The target is a DUF2190 family protein from a Flavobacteriales bacterium.

Target sequence: MTANSGDNLRIHGLTAAADLSGKQYHAVALNTTGQVKVGAKTAANIGILQNDPVANEAASVVAAGMTKAYAGGDIPRGSWVTSNSTGQCVVSTTANASMIGRAVTVGASGKLFEVFVALTNY

Starting binder: MNPSKKRFAAFKILGKLGRSNPELRRSLIEAIRFFERTAKAYGSSEKYKKDRDSHRRAAEILKRELQ

Folding the sequences together gives this model.
């Protein structure tokens, strides 16, 4: 069962750990001081970045619900996705992968698609 | 590190930061509500027990840290 369609949970009050210009709609995680960094393949992603902050600027993150995201490969609708090394969404093939959520639309490498961000362990 | 543990550790960090950051605190109060609503929607389903428990635990961590 999913939350309401079109609803999302956006976290405000966070700042970027580094220059994230160019990382809008990429997966992100927290560093040890609570700033936002690109979510690498093994990172515990908190959600999808909504803006293009430079270091120490405000970072807006969708942590649950619907958002645009960049795909890092072909993604069938309904697939569970995780992040690759640059923070793009890719189909998860690992049972214990840190899931971002489920593809709502078809993804193609380098293109935007829609993902439903959810807290789950696969 | 186990992906579940990393995610819950991130919520601990968020909660601690929210104690002294009003904008973040407001977002985290909304997050608690969102996670509790999501967990309730799963009900007592055994099929979705892990999903329900993950959302409950995230809400619990945030509530505890925002004290």
């Amino acid at each position: 069962m999913t939350a309401n369609s079109g609803d999302n949970l956006r976290i405000h009050g966070l700042t970027a750990a580094a220059d994230l210009s160019g990382k809008q709609y990429h997966a992100v995680a927290l560093n040890t001081t609570g700033q936002v960094k690109v979510g690498a393949k093994t990172a515990a992603n908190i959600g999808i970045l909504q803006n293009d902050p430079v270091a120490n600027e405000a970072a807006s993150v969708v942590a649950a619900g619907m958002t645009k995201a960049y795909a890092g490969g072909d993604i069938p609708r309904g697939s569970w996705v995780t992040s690759n090394s640059t923070g793009q969404c890719v189909v998860s093939t690992t049972a214990n992968a840190s899931m971002i959520g489920r593809a709502v639309t078809v993804g193609a490498s380098g293109k935007l698609f829609e993902v439903f961000v959810a807290l789950t362990n696969y | 590190m186990n992906p579940s543990k990393k995610r819950f550790a991130a919520f601990k960090i968020l909660g601690k930061l929210g104690r002294s950051n009003p904008e973040l605190r407001r977002s985290l109060i909304e997050a608690i509500r969102f996670f509790e609503r999501t967990a309730k929607a799963y009900g007592s389903s055994e099929k979705y027990k892990k999903d329900r428990d993950s959302h409950r635990r995230a809400a619990e961590i945030l509530k505890r840290e925002l004290q």

Every structure and effect described here comes from computational prediction, and binding was never measured.

## Design 1: S27R+E30D

S27R+E30D is predicted to be very harmful, leaving no reliable binding mode. In helix 2, S27 lies against target I11 and hydrogen bonds to the H12 backbone, while E30 only grazes target L9. Arginine may be too large for the serine's spot, though the substitutions aren't tested separately.

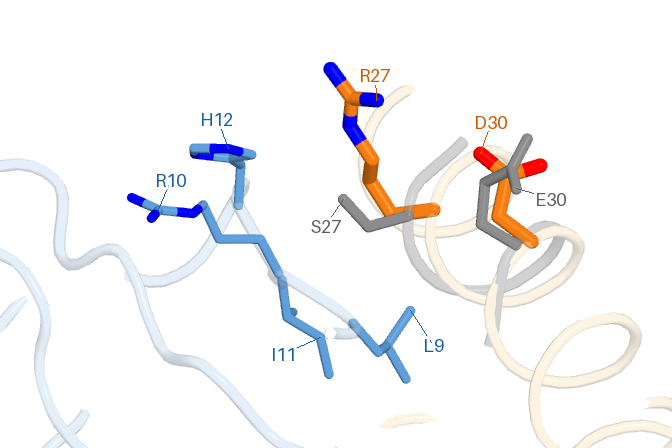
S27R+E30D beside target L9 to H12, with old side chains gray, new ones orange and target residues blue. Only one of the repeated predictions is pictured each time, with dashes for its possible hydrogen bonds; the text follows the consensus of the predictions, so the two can differ.

## Design 2: R7K+S54Q

This pair is predicted to be harmless, with no real gain. In helix 1, lysine trades R7's hydrogen bonds to the target's N45 and M99 backbone for one to A118. In helix 3, Q54 bonds to target T120, but H55 loses its bond to target L119. These exchanges may cancel, and the starting binder stays.

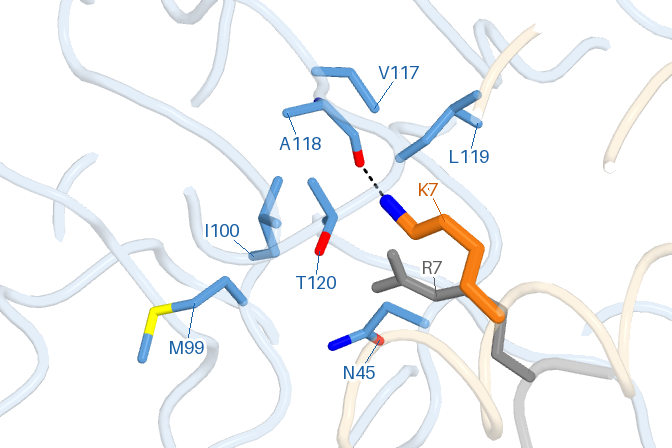
R7K near target N45, M99, A118 and L119.

## Design 3: S27L+H55F

The prediction for S27L+H55F is severely harmful, with no dependable placement of the binder. Neither new side chain can reproduce the hydrogen bonds from S27 and H55 to the target backbone at H12 and L119. As in design 1, bulk at position 27 is a suspect.

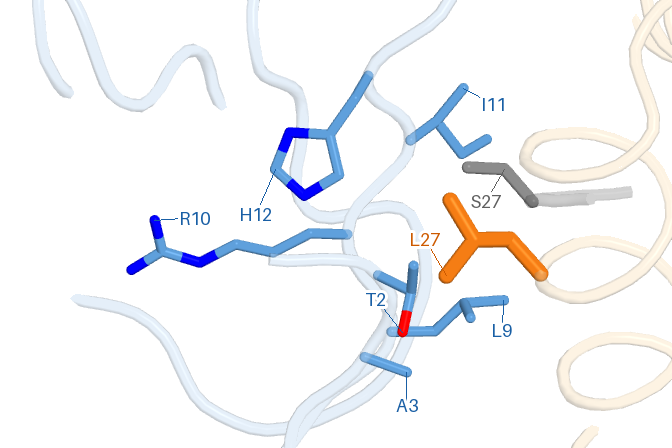
S27L beside target L9 to H12.

## Design 4: K6E+L17Q

K6E+L17Q is predicted to be helpful and becomes the best design so far. Both sit in helix 1. K6 rests against target A44, which E6 merely brushes, and Q17 lies against target T33 where leucine met G34. Glutamine may suit the polar threonine, but H55 also loses its hydrogen bond, so the contacts don't clearly explain the gain.

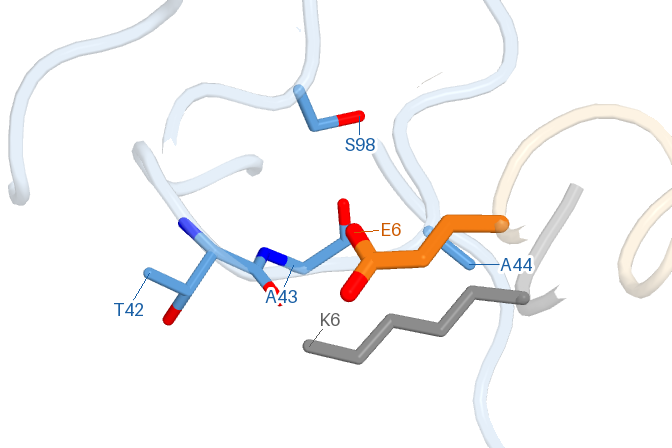
K6E near target T42, A43, A44 and S98.

## Design 5: R7F+F35L

Against design 4, this pair is predicted to be very harmful. F7 touches target L119 and N121 but gives up arginine's hydrogen bonds to the N45, M99 and A118 backbone. In helix 2, the smaller L35 keeps target L119 and loses L9. Either loss could matter.

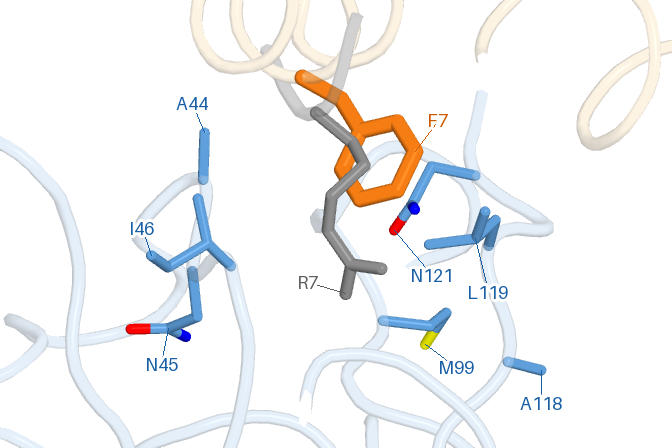
R7F among target N45, M99, A118, L119 and N121.

## Design 6: R7W+F34Y

R7W+F34Y is also predicted to be harmful, though less so. W7 keeps contact with target L119 but lacks arginine's backbone bonds. In helix 2, Y34 retains target L9 and A64, loses N8 and bonds to the G6 backbone. Together with design 5, this suggests position 7 needs a flexible polar side chain.

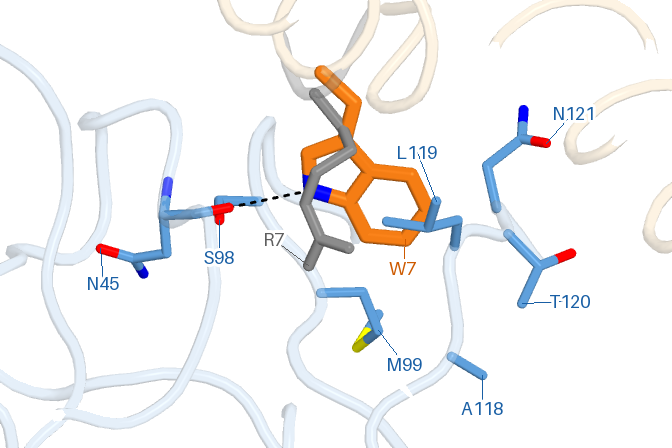
R7W near target N45, M99, A118 and L119.

## Design 7: P3F+A31M

A harmful effect is predicted for P3F+A31M. The binder shifts, with F3 in the N-terminal loop reaching target L119 and T120, and M31 in helix 2 adding target I11 to its L9 contact. Meanwhile F11 leaves target L119 and L24 leaves target G13. The added bulk seems to cost existing packing.

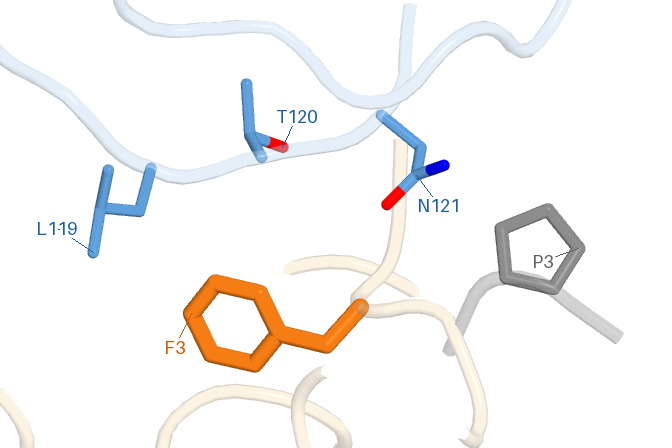
P3F near target L119, T120 and N121, with the old binder laid onto the new pose.

## Design 8: H55P+A58Y

This helix 3 pair is predicted to be helpful, replacing design 4 as the best design so far. H55's contact with target L119 disappears, but Y58 lies against that leucine and hydrogen bonds to its backbone, where alanine hardly reached. Proline usually strains a helix, so tyrosine is the likelier contributor, although it isn't tested alone.

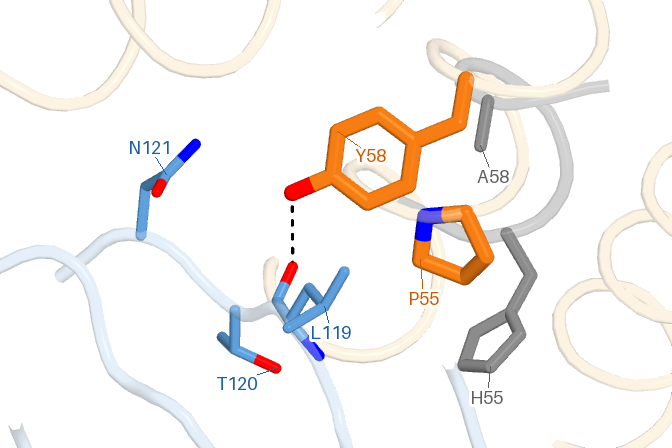
H55P+A58Y beside target L119, T120 and N121.

## Design 9: P3F+A31M

Repeated on design 8, P3F+A31M is again predicted to be harmful. F3 meets target A97 in place of proline's backbone bond to S98. M31 adds target I11 and A63, but nearby F34 and F35 lose target N8 and L9, respectively. Methionine may be crowding its neighbors.

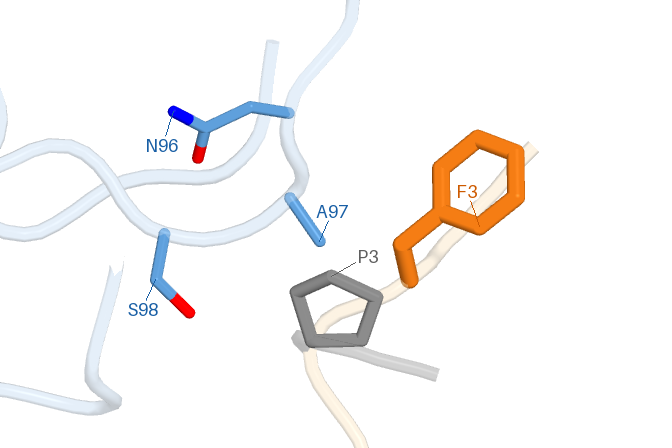
P3F beside target N96, A97 and S98.

## Design 10: R7Q+P55L

R7Q+P55L is predicted to be very helpful and is now the best design so far. Q7 keeps arginine's hydrogen bond to the target M99 backbone and exchanges those to N45 and L119 for T120. The binder's N-terminus also gains bonds, from M1 and N2 to target N121 and from S4 to target S98.

The shorter amide, which can both donate and accept hydrogen bonds, may let this end settle in. L55, like proline, makes no lasting target contact, but it could contribute by stabilizing helix 3.

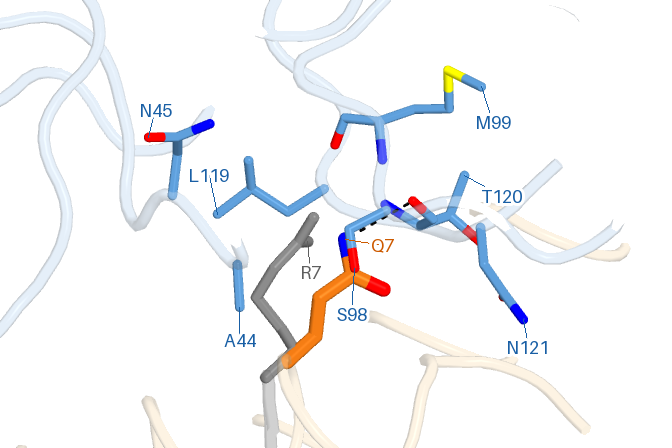
R7Q among target A44, N45, S98, M99, L119 and T120.

## Design 11: M1Y+E23D

Compared with design 10, M1Y+E23D is predicted to be strongly harmful. Y1 lacks M1's backbone bond to target N121, and Q7 loses target T120. In helix 2, the shorter D23 scarcely reaches target H12 and G13, where glutamate rested. Both sites appear to loosen.

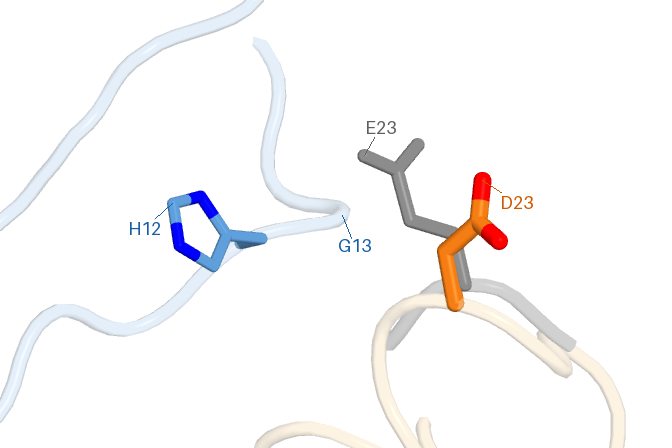
E23D beside target H12 and G13.

## Design 12: F34S+Y58A

Here the prediction is very harmful, and no credible complex emerges. Serine removes the ring covering target N8, L9 and A64, while alanine removes tyrosine's packing and hydrogen bond at target L119. Earlier designs manage with A58, which casts suspicion on F34S, though they also have histidine at 55.

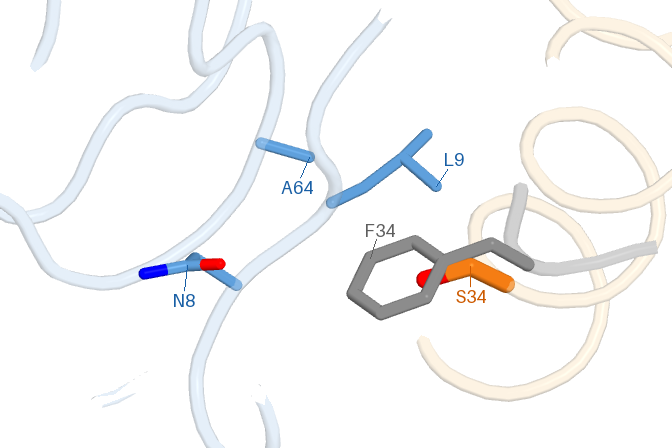
F34S near target N8, L9 and A64.

## Design 13: F11Y+E30R

F11Y+E30R is predicted to be highly harmful. In helix 1, Y11 still meets target L119, and R30, like glutamate, only skims the target. The binder's M1 and N2 lose their bonds to target N121. A hydroxyl may be unwelcome in F11's hydrophobic surroundings, but the local contacts explain little.

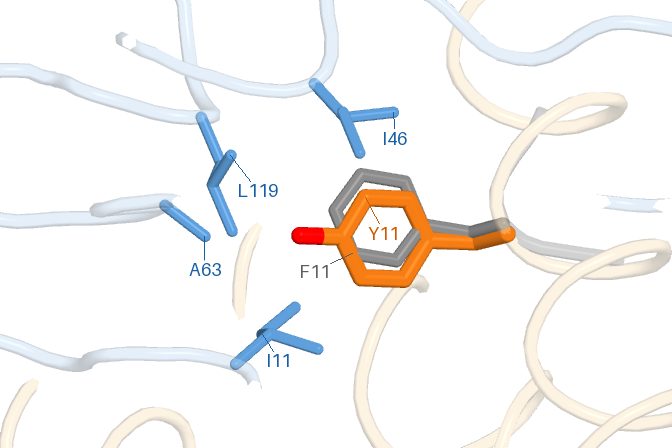
F11Y among target I11, I46, A63 and L119.

## Design 14: E6R+K50F

A large harmful effect is predicted for this pair. R6 gains a hydrogen bond to the target T42 backbone, but F50 in helix 3 loses K50's bonds to target T120 and Y122. The links from M1 and N2 to target N121 go too, suggesting a weakened polar network around the target's C-terminus.

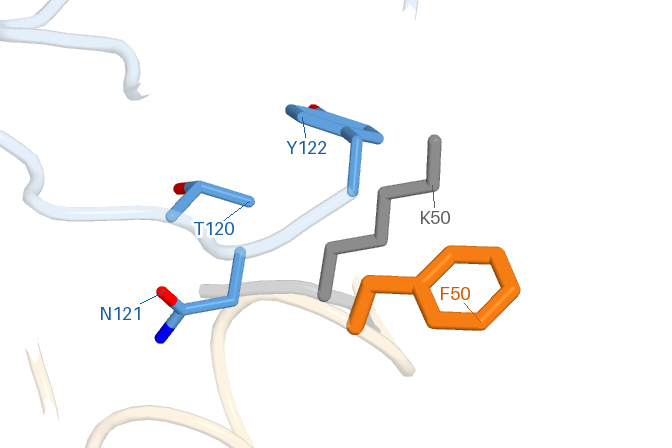
K50F beside target T120, N121 and Y122.

## Design 15: M1E+A31E

M1E+A31E is predicted to be very harmful, leaving the binder's position uncertain. M1 bonds to target N121 through its backbone, which glutamate could in principle also do. A31 faces target L9, so a larger, charged residue there is the more obvious problem.

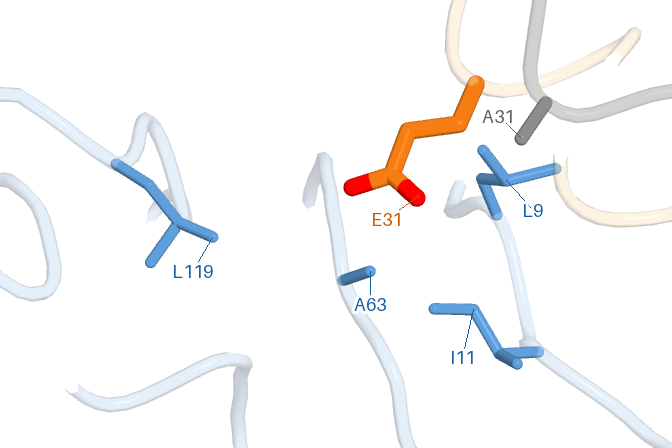
A31E near target L9, I11, A63 and L119.

## Design 16: L24H+Y42R

These helix 2 substitutions are predicted to be severely harmful, with no trustworthy docking. L24 covers target G13 and L14, a patch probably ill suited to polar histidine. Y42 only grazes target F116, though replacing it might disturb the binder's own fold.

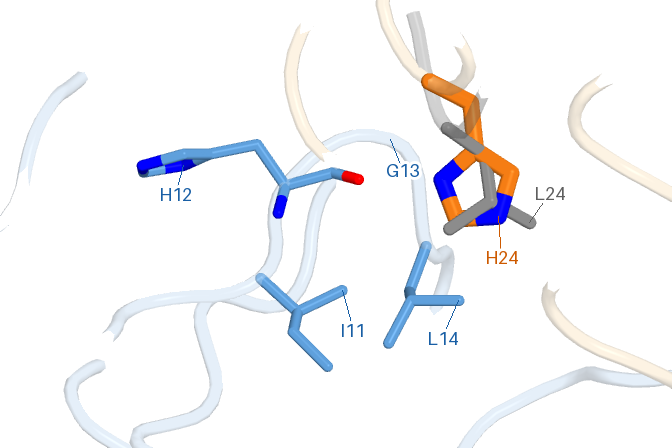
L24H beside target I11 to L14.

## Design 17: Q17L+Y58G

For Q17L+Y58G the prediction is very harmful, again without a well-defined complex. Leucine cannot make Q17's hydrogen bond to the target T33 backbone. Glycine removes Y58's hold on target L119 and may destabilize helix 3. The starting binder tolerates L17, so Y58G looks more suspect.

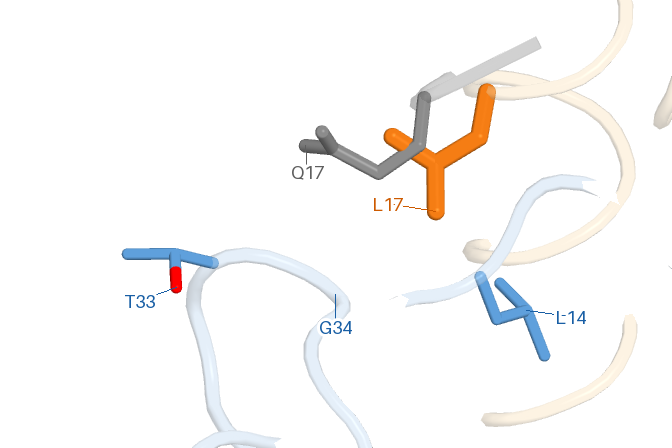
Q17L near target L14, T33 and G34.

## What the target wants

The best overall is design 10, which carries K6E+R7Q+L17Q+H55L+A58Y and is predicted to be a large improvement on the start.

Final binder: MNPSKEQFAAFKILGKQGRSNPELRRSLIEAIRFFERTAKAYGSSEKYKKDRDSLRRYAEILKRELQ

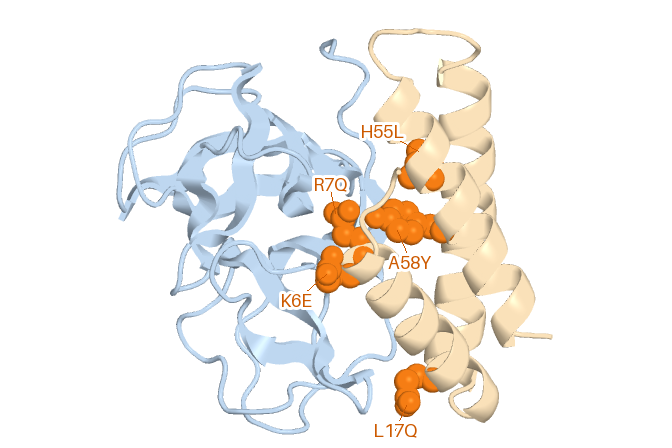
The final complex, with the target pale blue, the binder pale orange and side chains changed from the start as orange spheres.

Because substitutions come in pairs, preferences at single positions are inferences. The predictions favor hydrophobic coverage of target L9, I11, L14, L30 and L119, supplied by binder F11, I13, L14, L24, L28, F34 and F35. Binder positions 27 and 31 seem best kept small, with serine bonding to the target backbone and alanine facing target L9.

Around that core, the predictions favor side chains that hydrogen bond to exposed target backbone: binder Q7 to M99 and T120, Q17 to T33, and Y58 to L119, where its ring also makes contact. The binder's N-terminus, K50 and S54 complete a polar network at target T120 to Y122. Position 55 needs no direct contact once Y58 is present.

The changes to avoid are aromatics at binder positions 3, 7 or 50, bulk at 27 or 31, added polarity at 11 or 24, and trimming E23, F34 or Y58.